The target is a Clostridiaceae protein of the ribosomal protein L7Ae/L30e/S12e/gadd45 family, and the sequence shown may be one domain of it.

Target sequence: MVEKLPSSRIVGAKQTIKAIKASKVEVVYIAENADQKVIKPIVDCCKEQGVEVITIPTMQKLGLLCNIDVGAATACIIKE

The binder is a nanobody, numbered here sequentially along its chain.

Starting nanobody: EVQLVESGGGLVQAGGSLRLSCAASGFISRVSITYWYRQAPGKEREWVAAITRGGGTKYADSVKGRFTISRDNSKNTVYLQMNSLKPEDTAVYYCNVEQFFPYGYYDSYWGQGTQVTVSS

The predicted pose of the binder on its target:
């Protein structure tokens, strides 16, 4: 069975926080080398809402995982 | 634990093609990136290409347009199609998988490599 990667992912800090507060998020990804002003509100929101956070070493690797040509500071996967 | 086995290397004339395979065992449902690296004698190991489980790809400038990375999830195998080969592509090619976990942990696994030799 081929593992399905959800096509409905959200990239960007503002959109990720919005989705977390709406209880729509299965998991959040953050880039360890991203600006902490961007990351801290997301991590705090995840802690409050009980959302799992997976840390990726760099924005470049997270961008690759999101299939975009630029780096990403954060992304999330929406509940099905 | 993940084990990686590369295959498909060999001797080929310049301008020729080879397809490398990286077969993985023990890998499961993790956020991961699979890489190809290569190392020529006396040189540092260099990155060649990367692919994610979702099919996102990236290439080193030296191989863009000539190499294509792909995956077959049903076989848990990643491929590197190498076309228009040049003598400077001669190297041992290594497969590398990174898996990412909560709290900043990750695992990295390497295969033993497969030799590619391109003669002029």
């Amino acid at each position: 069975m081929v593992e399905k990667l959800p096509s409905s992912r959200i990239v960007g800090a503002k959109q990720t926080i919005k989705a977390i507060k709406a209880s729509k998020v299965e998991v959040v990804y953050i880039a360890e080398n991203a600006d902490q002003k961007v990351i801290k509100p997301i991590v705090d929101c995840c802690k409050e809402q009980g959302v799992e956070v997976i840390t990726i070493p760099t924005m470049q690797k997270l961008g690759l995982l999101c299939n975009i040509d630029v780096g990403a500071a954060t992304a999330c996967i929406i509940k099905e | 634990e993940v084990q990686l086995v590369e295959s498909g290397g060999g001797l080929v004339q310049a301008g020729g093609s080879l397809r490398l395979s990286c077969a993985a065992s023990g890998f499961i449902s993790r956020v991961s990136i699979t890489y190809w690296y290569r190392q020529a004698p006396g040189k540092e190991r260099e990155w060649v290409a990367a692919i994610t489980r979702g099919g996102g790809t990236k290439y080193a400038d030296s191989v863009k347009g000539r190499f294509t990375i792909s995956r077959d999830n049903s076989k848990n195998t990643v491929y590197l199609q190498m076309n228009s080969l040049k003598p400077e592509d001669t190297a041992v090619y290594y497969c590398n998988v990174e898996q990412f976990f909560p709290y900043g942990y990750y695992d990295s696994y390497w295969g033993q490599g497969t030799q590619v030799t391109v003669s002029s």

Structures and outcomes alike were computed, the outcomes from a model's scoring of the interface; nothing here was measured.

## Mutant 1: Ile33 to Leu with Gly56 to Asp

Ile33 sat in CDR1, the first of the nanobody's three binding loops, and packed against the target's Lys61, Leu64 and Leu65. Gly56, in CDR2, only brushed the target's Leu64 and Asn67. Predicted binding change for the pair: a decrease. The starting design remained the incumbent. The model did not settle on a placement for this mutant, so its contacts cannot be read. One possible reason is that Asp56 put a charge beside oily Leu64, but the replacements were not separated.

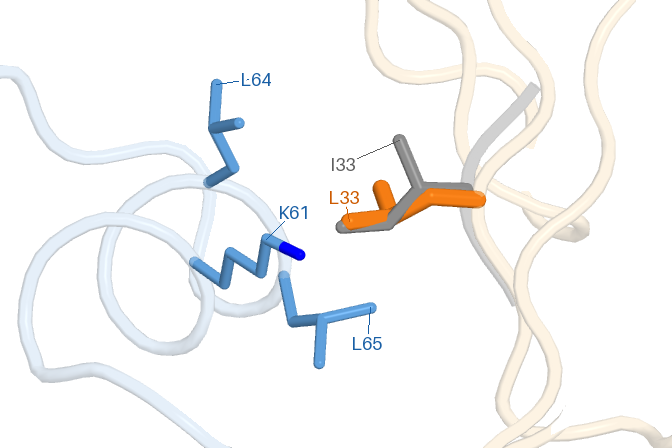
Ile33 to Leu in close-up, with the old side chain in gray, the new one in orange, and the target's Lys61, Leu64 and Leu65 in blue. Each close-up shows one of several predicted models, with close polar atoms joined by dashes; the text counts only contacts that most of the models share.

## Mutant 2: Lys58 to Arg with Phe100 to Tyr

Lys58, in CDR2, lightly touched the target's Leu64. Phe100, in CDR3, packed against the target's Ile56, Pro57 and Leu65. The likely effect of this pair was that binding got stronger, according to the model, and the mutant became the incumbent. Arg58 now packed against Leu64, and its side chain hydrogen-bonded to the backbone of the target's Ile68. Tyr100 kept all of Phe100's neighbors. The gain may have come from arginine's larger, more versatile polar end, but the shared test leaves Tyr100's part open.

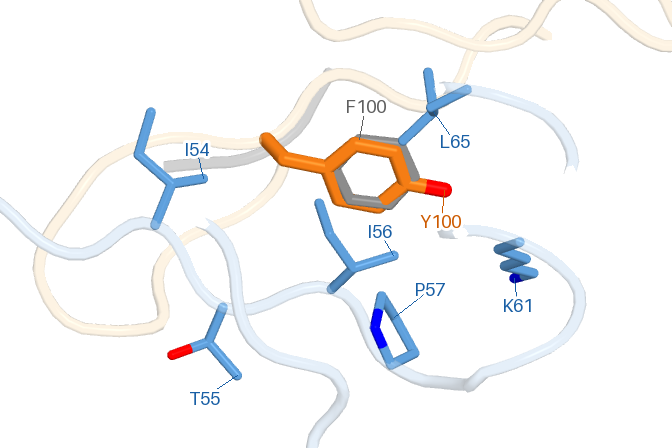
Phe100 to Tyr in close-up, with the target's Ile56, Pro57 and Leu65 among the residues drawn.

## Mutant 3: Ala50 to Val with Gly104 to Thr

Ala50, in CDR2, made slight contact with the target's Leu64, and Gly104, in CDR3, made slight contact with its Thr55. With both replacements applied, binding to the target was presumably reduced, so the incumbent stood. Val50 packed more fully against Leu64, and Arg58 gained a salt bridge with the target's Asp69, while Thr104 held no steady contact. Added bulk at one or both positions may have cost more than those contacts returned.

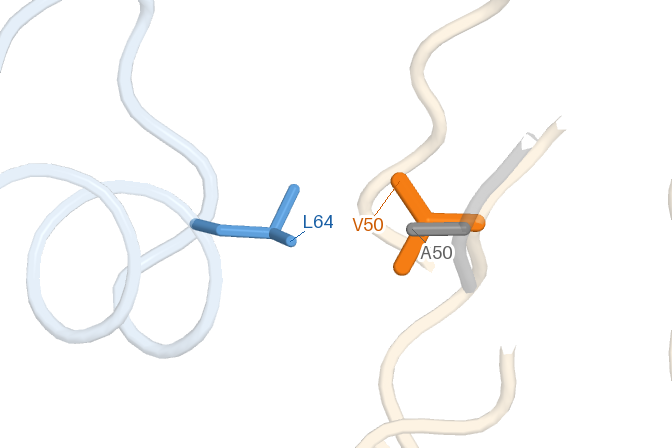
Ala50 to Val in close-up, with the target's Leu64.

## Mutant 4: Tyr35 to Lys with Tyr100 to Leu

Tyr35, in CDR1, grazed the target's Lys61. Tyr100 was the CDR3 aromatic resting on Ile56, Pro57 and Leu65. Predicted binding change for the pair: a large decrease. The incumbent was kept. No reliable placement emerged, so there were no new contacts to interpret. Leucine is oily but lacks an aromatic ring, which may have mattered on this surface; Lys35 also brought a positive charge near Lys61, and the pair cannot be untangled.

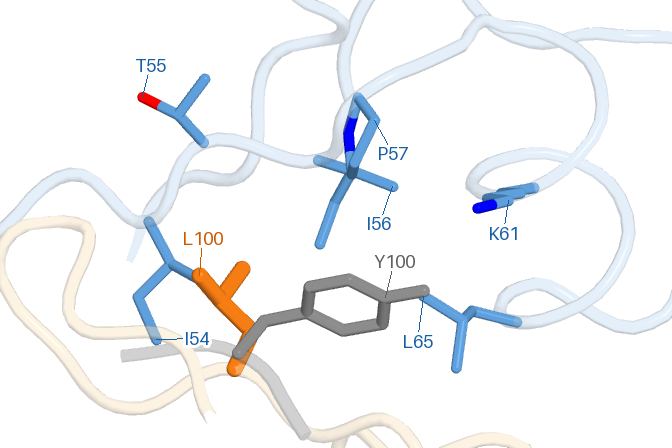
Tyr100 to Leu in close-up, laid onto the earlier design's pose, with the target's Ile56, Pro57 and Leu65 among the residues drawn.

## Mutant 5: Arg53 to Val

Arg53, in CDR2, formed a salt bridge with the target's Glu3. The likely effect of this single replacement was that binding got stronger, by the model's estimate, and the mutant became the incumbent. Val53 packed against the target's Val2 and Leu5 instead. Nearby in CDR1, Gly26 and Ile28 gained backbone-to-backbone hydrogen bonds with Met1, and Phe27 packed against Glu3. An oily side chain probably suited Val2 and Leu5 well enough to outweigh the lost salt bridge.

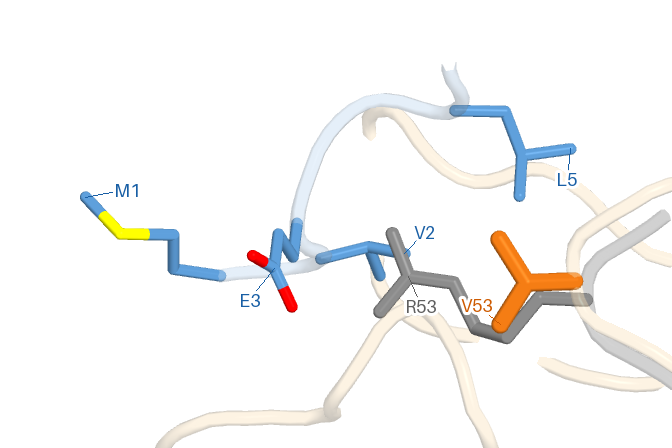
Arg53 to Val in close-up, with the target's Met1, Val2, Glu3 and Leu5.

## Mutant 6: Gly56 to Ala with Pro102 to Ile

Gly56 still only brushed Leu64 and Asn67. Pro102, in CDR3, packed against the target's Glu52 and Ile54. With this pair applied, binding to the target was presumably reduced, and the incumbent stayed in place. Ala56 packed against Asn67, and Ile102 met the same residues as Pro102 had, but Val53 lost its packing on Leu5. That loss may have contributed. The contacts do not show which replacement was responsible.

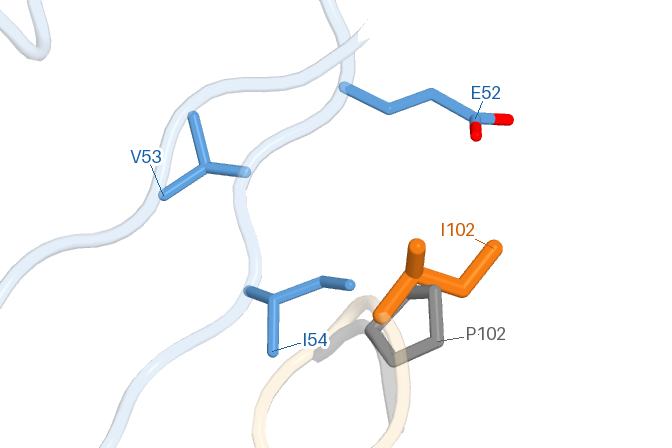
Pro102 to Ile in close-up, with the target's Glu52, Val53 and Ile54.

## Mutant 7: Gly56 to Ser with Tyr106 to Pro

The same glycine was paired this time with Tyr106, a CDR3 residue in slight contact with the target's Pro57. Predicted binding change for the pair: essentially none. The incumbent was retained. Ser56 packed against Leu64 and Asn67, its side chain hydrogen-bonding to Leu64's backbone and also to Asn67. Pro106 touched Pro57 as lightly as Tyr106 had. The new hydrogen bonds may have been offset by other costs, but the contacts do not identify them.

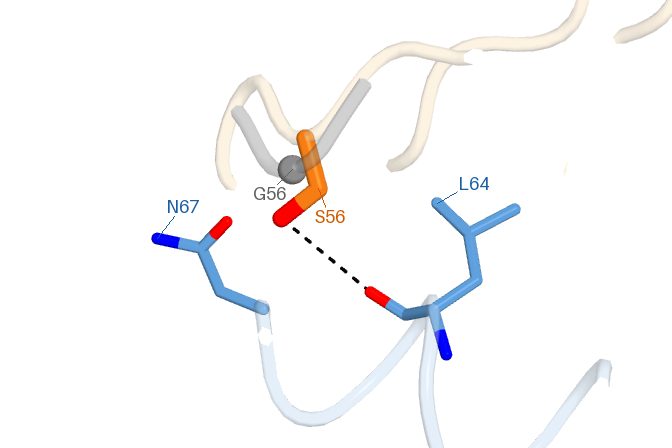
Gly56 to Ser in close-up, with the target's Leu64 and Asn67.

## Mutant 8: Tyr35 to Ala with Tyr103 to Pro

Tyr35 grazed Lys61, and Tyr103, in CDR3, lightly met the target's Val53. The likely effect of replacing both was that binding got weaker, in the model's view, so the incumbent held. Ala35 had no steady contact. Pro103 made a backbone hydrogen bond to Thr55, while the framework residue Asn73, outside the binding loops, lost its packing on Val2. Losing the bulk of two tyrosines may have hurt, though their separate effects are unknown.

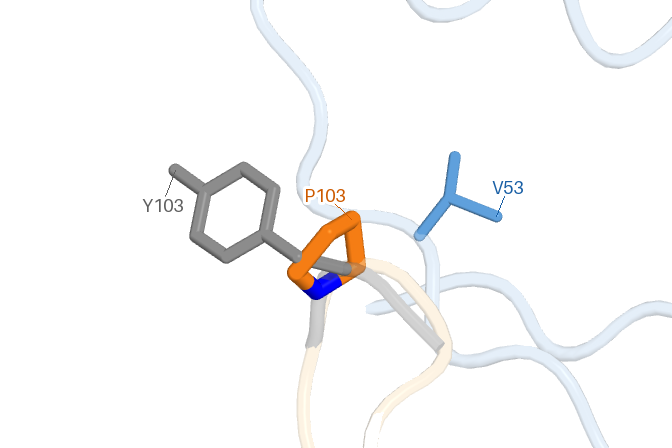
Tyr103 to Pro in close-up, with the target's Val53.

## Mutant 9: Ile33 to Glu with Thr57 to Val

Ile33 packed against Lys61, Leu64 and Leu65, as at the start. Thr57, in CDR2, made only light contact with Leu64. With both replacements applied, binding to the target was presumably much reduced, and the incumbent was unchanged. The model found no dependable placement. Glu33 could in principle have attracted Lys61, but a likely cost was its charge facing the two leucines. Val57's share remains unknown.

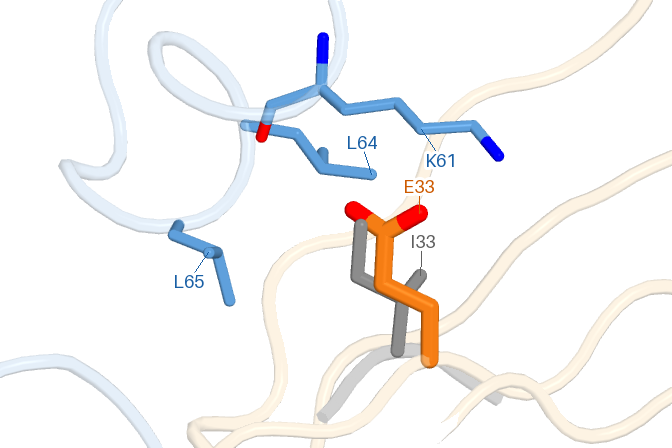
Ile33 to Glu in close-up, with the target's Lys61, Leu64 and Leu65.

## Mutant 10: Gly104 to Leu

Gly104, in CDR3, had only a slight contact with Thr55. This replacement was tested alone. Predicted binding change for Gly104 to Leu: a large decrease. The incumbent remained. Leu104 actually packed against Thr55, so extra contact did not bring a better prediction. The likeliest explanation is size: glycine has no side chain, and leucine's bulk may have been poorly accommodated there.

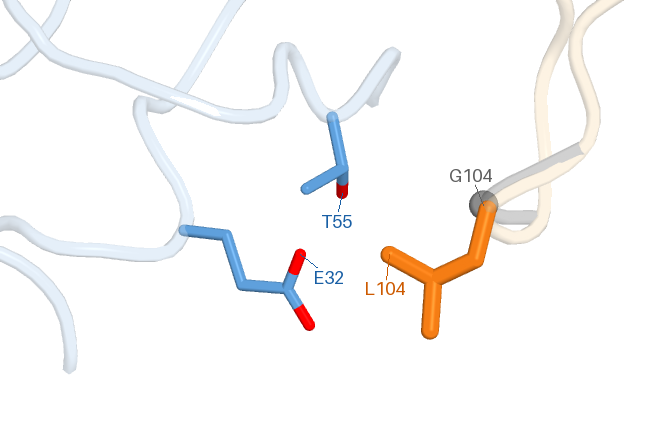
Gly104 to Leu in close-up, with the target's Glu32 and Thr55.

## Mutant 11: Ser29 to Gly with Gly104 to Leu

Here the leucine returned alongside a change at Ser29, a CDR1 residue that lightly touched Glu3. The likely effect of the pair was that binding got much weaker, as modelled, and the incumbent stood. Leu104 again packed against Thr55. Gly29 had no steady contact, and the contacts from Gly26 and Ile28 to Met1 and from Phe27 to Glu3 disappeared. Since Leu104 alone had already fared far worse, this result says little about Gly29.

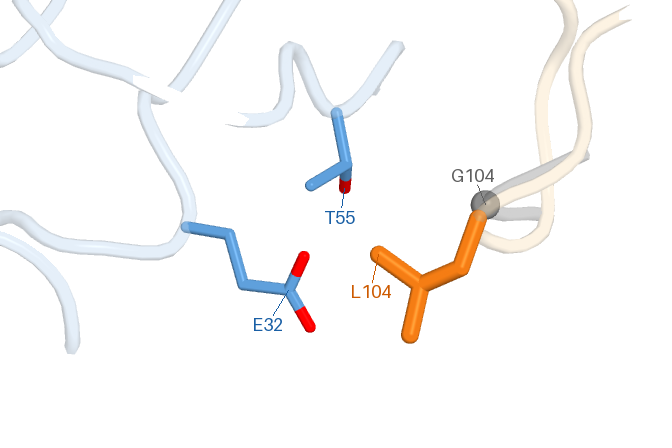
Gly104 to Leu in close-up, in the mutant that also carried Ser29 to Gly, with the target's Glu32 and Thr55.

## Mutant 12: Ala50 to Val

Ala50, the small CDR2 residue beside Leu64, was now changed by itself. With Val50 applied, binding to the target was presumably much reduced, and the incumbent was kept. No trustworthy placement came out of the model, so there is no contact-level account. Valine is as oily as this neighborhood would seem to allow, which makes its greater size the more plausible problem.

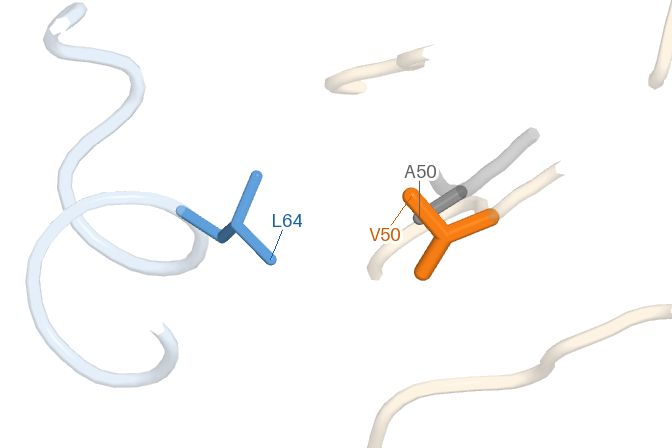
Ala50 to Val in close-up, as a single replacement, with the target's Leu64.

## Mutant 13: Ile28 to Tyr with Val53 to Thr

Ile28, in CDR1, made backbone-to-backbone hydrogen bonds with Met1 and Glu3 and packed against Val2. Val53 packed against Val2 and Leu5. Predicted binding change for the pair: a large decrease. The incumbent stayed. Tyr28 merely touched Met1, and Thr53 only skimmed Glu3, Lys4 and Leu5. Arg30 and Arg58 gained salt bridges with Glu52 and Asp69, and Val31 packed against Leu65, but the contacts of Gly26 with Met1 and of Phe27 and Arg30's backbone with Glu3 were lost. Weaker oily packing around Val2 probably contributed.

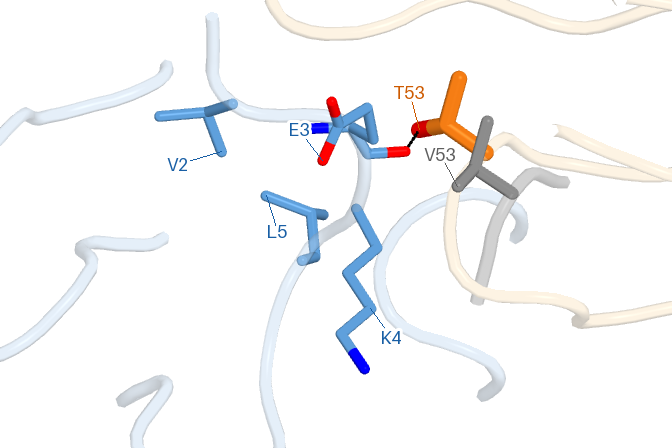
Val53 to Thr in close-up, with the target's Val2, Glu3, Lys4 and Leu5.

## Mutant 14: Pro102 to Tyr

Pro102 packed against Glu52 and Ile54 from CDR3. The likely effect of this lone replacement was that binding got much weaker, by prediction, so the incumbent held. Tyr102 still packed against both residues. Farther away, Gly26 lost its hydrogen bond with Met1, Phe27 its packing on Glu3, and Ile28 its hydrogen bond with Glu3. Tyrosine's size may have disturbed the fit beyond its own position.

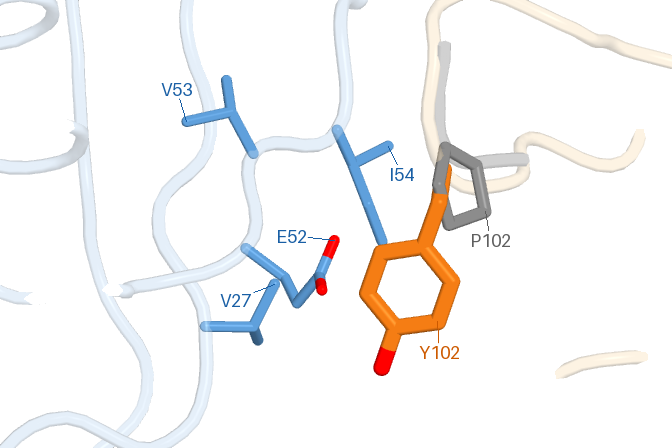
Pro102 to Tyr in close-up, with the target's Glu52 and Ile54 among the residues drawn.

## Mutant 15: Phe101 to Leu with Gly104 to Gln

Phe101, in CDR3, lightly touched Ile54 and Thr55, next to Gly104's slight contact with Thr55. With both replacements applied, binding to the target was presumably reduced, and the incumbent was unchanged. Leu101 kept only a light touch on Ile54, while Gln104 packed against Thr55. Bulk at position 104 again offers a plausible reason, though the loss of Phe101's ring could have contributed.

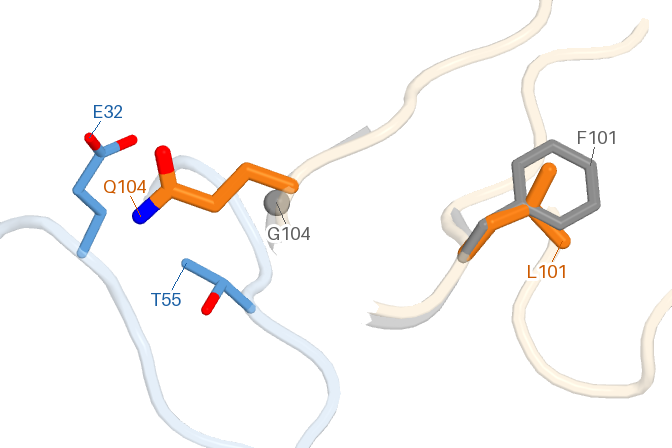
Phe101 to Leu and Gly104 to Gln in close-up, with the target's Glu32 and Thr55.

## Mutant 16: Ile28 to Gly with Arg58 to Lys

Ile28 held Met1 and Glu3 through its backbone and packed against Val2. Arg58 packed against Leu64 and hydrogen-bonded to Ile68's backbone. Predicted binding change for the pair: a large decrease. The incumbent remained. Gly28 kept no steady contact, and Lys58 just touched Leu64. Val31 gained packing on Leu65, but Gly26, Phe27 and Arg30's backbone lost their contacts with Met1 or Glu3. The missing isoleucine side chain may explain part of this; the share due to Lys58 is unresolved.

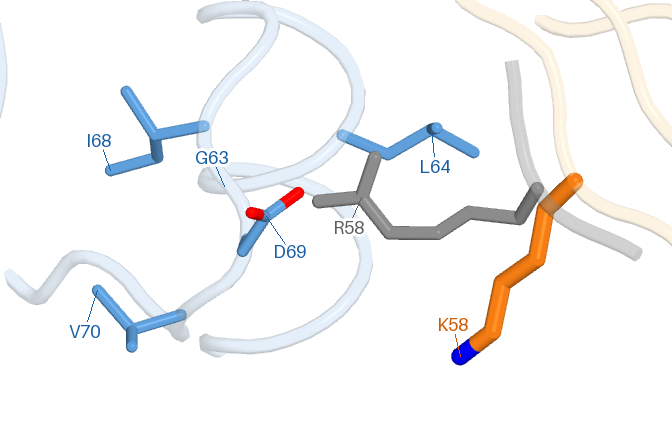
Arg58 to Lys in close-up, with the target's Leu64 and Ile68 among the residues drawn.

## Mutant 17: Ser32 to Glu with Tyr100 to Gln

Ser32, in CDR1, slightly touched Leu65, and Tyr100 packed against Ile56, Pro57 and Leu65. The likely effect of the pair was that binding got much weaker, on the model's reckoning, and the incumbent was retained. Again the model reached no firm placement. Glutamine is polar and has no ring, so it was probably a poor substitute for tyrosine against these largely oily residues, though Glu32 may have added to the trouble.

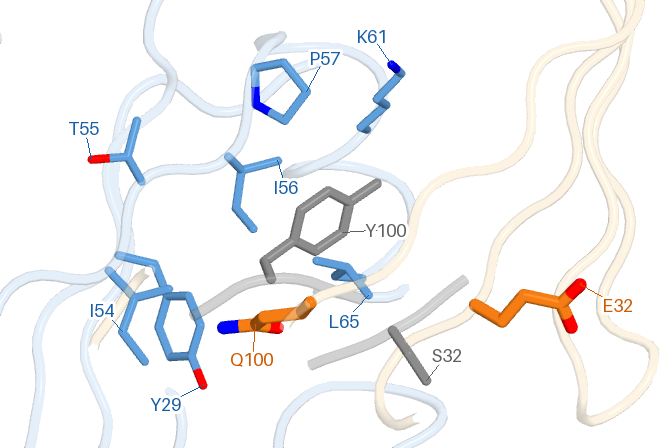
Ser32 to Glu and Tyr100 to Gln in close-up, with the target's Ile56, Pro57 and Leu65 among the residues drawn.

## Mutant 18: Ser29 to Arg with Arg30 to Ser

Ser29 lightly touched Glu3. Its CDR1 neighbor Arg30 made a backbone hydrogen bond to Glu3, packed against Glu3 and Pro6, and formed salt bridges with Glu3 and Glu26. With both replacements applied, binding to the target was presumably much enhanced, and this mutant became the incumbent. Arg29 lightly touched Glu3 and Ile54. Ser30 kept the backbone hydrogen bond, added a side-chain one to Glu3, and packed against Glu3 and Leu5. The contacts do not fully explain so large a gain, since salt bridges were given up, and the two replacements were never separated.

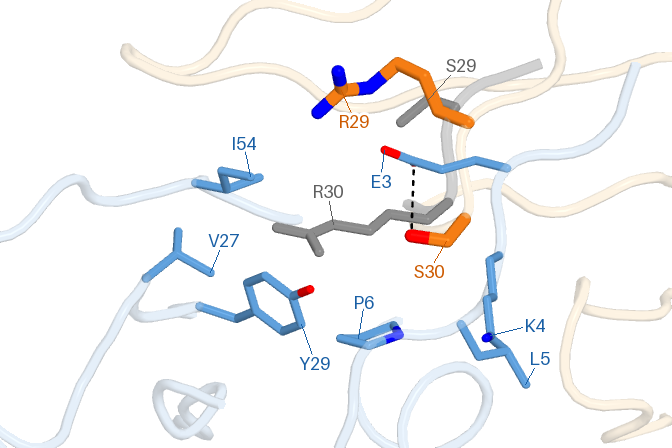
Ser29 to Arg and Arg30 to Ser in close-up, with the target's Glu3, Leu5 and Ile54 among the residues drawn.

## The overall best

The eighteenth mutant was the overall best, predicted to be far better than the starting design. It carried Arg29, Ser30, Val53, Arg58 and Tyr100.

Final nanobody: EVQLVESGGGLVQAGGSLRLSCAASGFIRSVSITYWYRQAPGKEREWVAAITVGGGTRYADSVKGRFTISRDNSKNTVYLQMNSLKPEDTAVYYCNVEQYFPYGYYDSYWGQGTQVTVSS

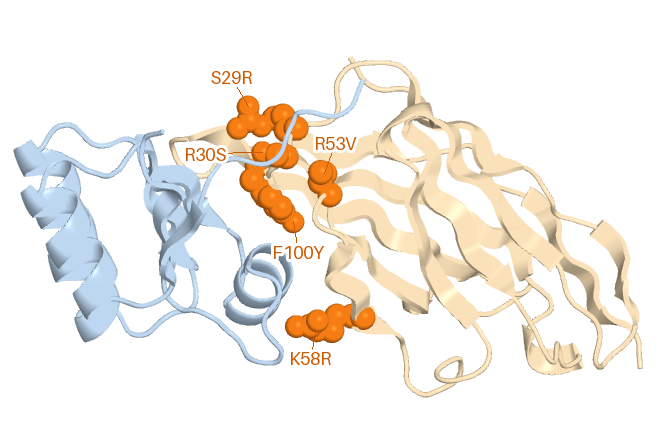
The whole final complex, with the target in pale blue, the binder in pale orange, and the side chains that differ from the start as orange spheres.

## What this target wants from a binder

The predictions favored an aromatic side chain at position 100, against Ile56, Pro57 and Leu65. Tyrosine was in the best design, while leucine and glutamine fared far worse, each alongside another replacement. At position 33, isoleucine was favored beside Lys61, Leu64 and Leu65; leucine and glutamate both lost ground, also in pairs.

Around the target's first residues, the clearest lesson was Val53, which improved on arginine by itself. Ile28 appeared to support the same region through its backbone and its packing on Val2. Arg29 with Ser30 was strongly favored, but only as a pair. Arg58 is a reasonable choice for reaching Leu64 and Ile68's backbone, though it too was tested only in company.

Small residues mattered where contact was slight. Ala50 and Gly104 were best left alone: valine at 50 and leucine at 104 each fared far worse as single replacements. Pro102 was also favored, with tyrosine far worse on its own. Position 56 tolerated serine in a paired test, without a predicted gain.

Glu98's salt bridge with Lys61 and Thr52's packing on Leu64 and Leu65 persisted in the final design, but neither residue was varied. The predictions therefore favor oily and aromatic packing, selective polar contacts and compact loop positions. They advise against adding bulk merely to gain contact, or assuming that every salt bridge is worth keeping.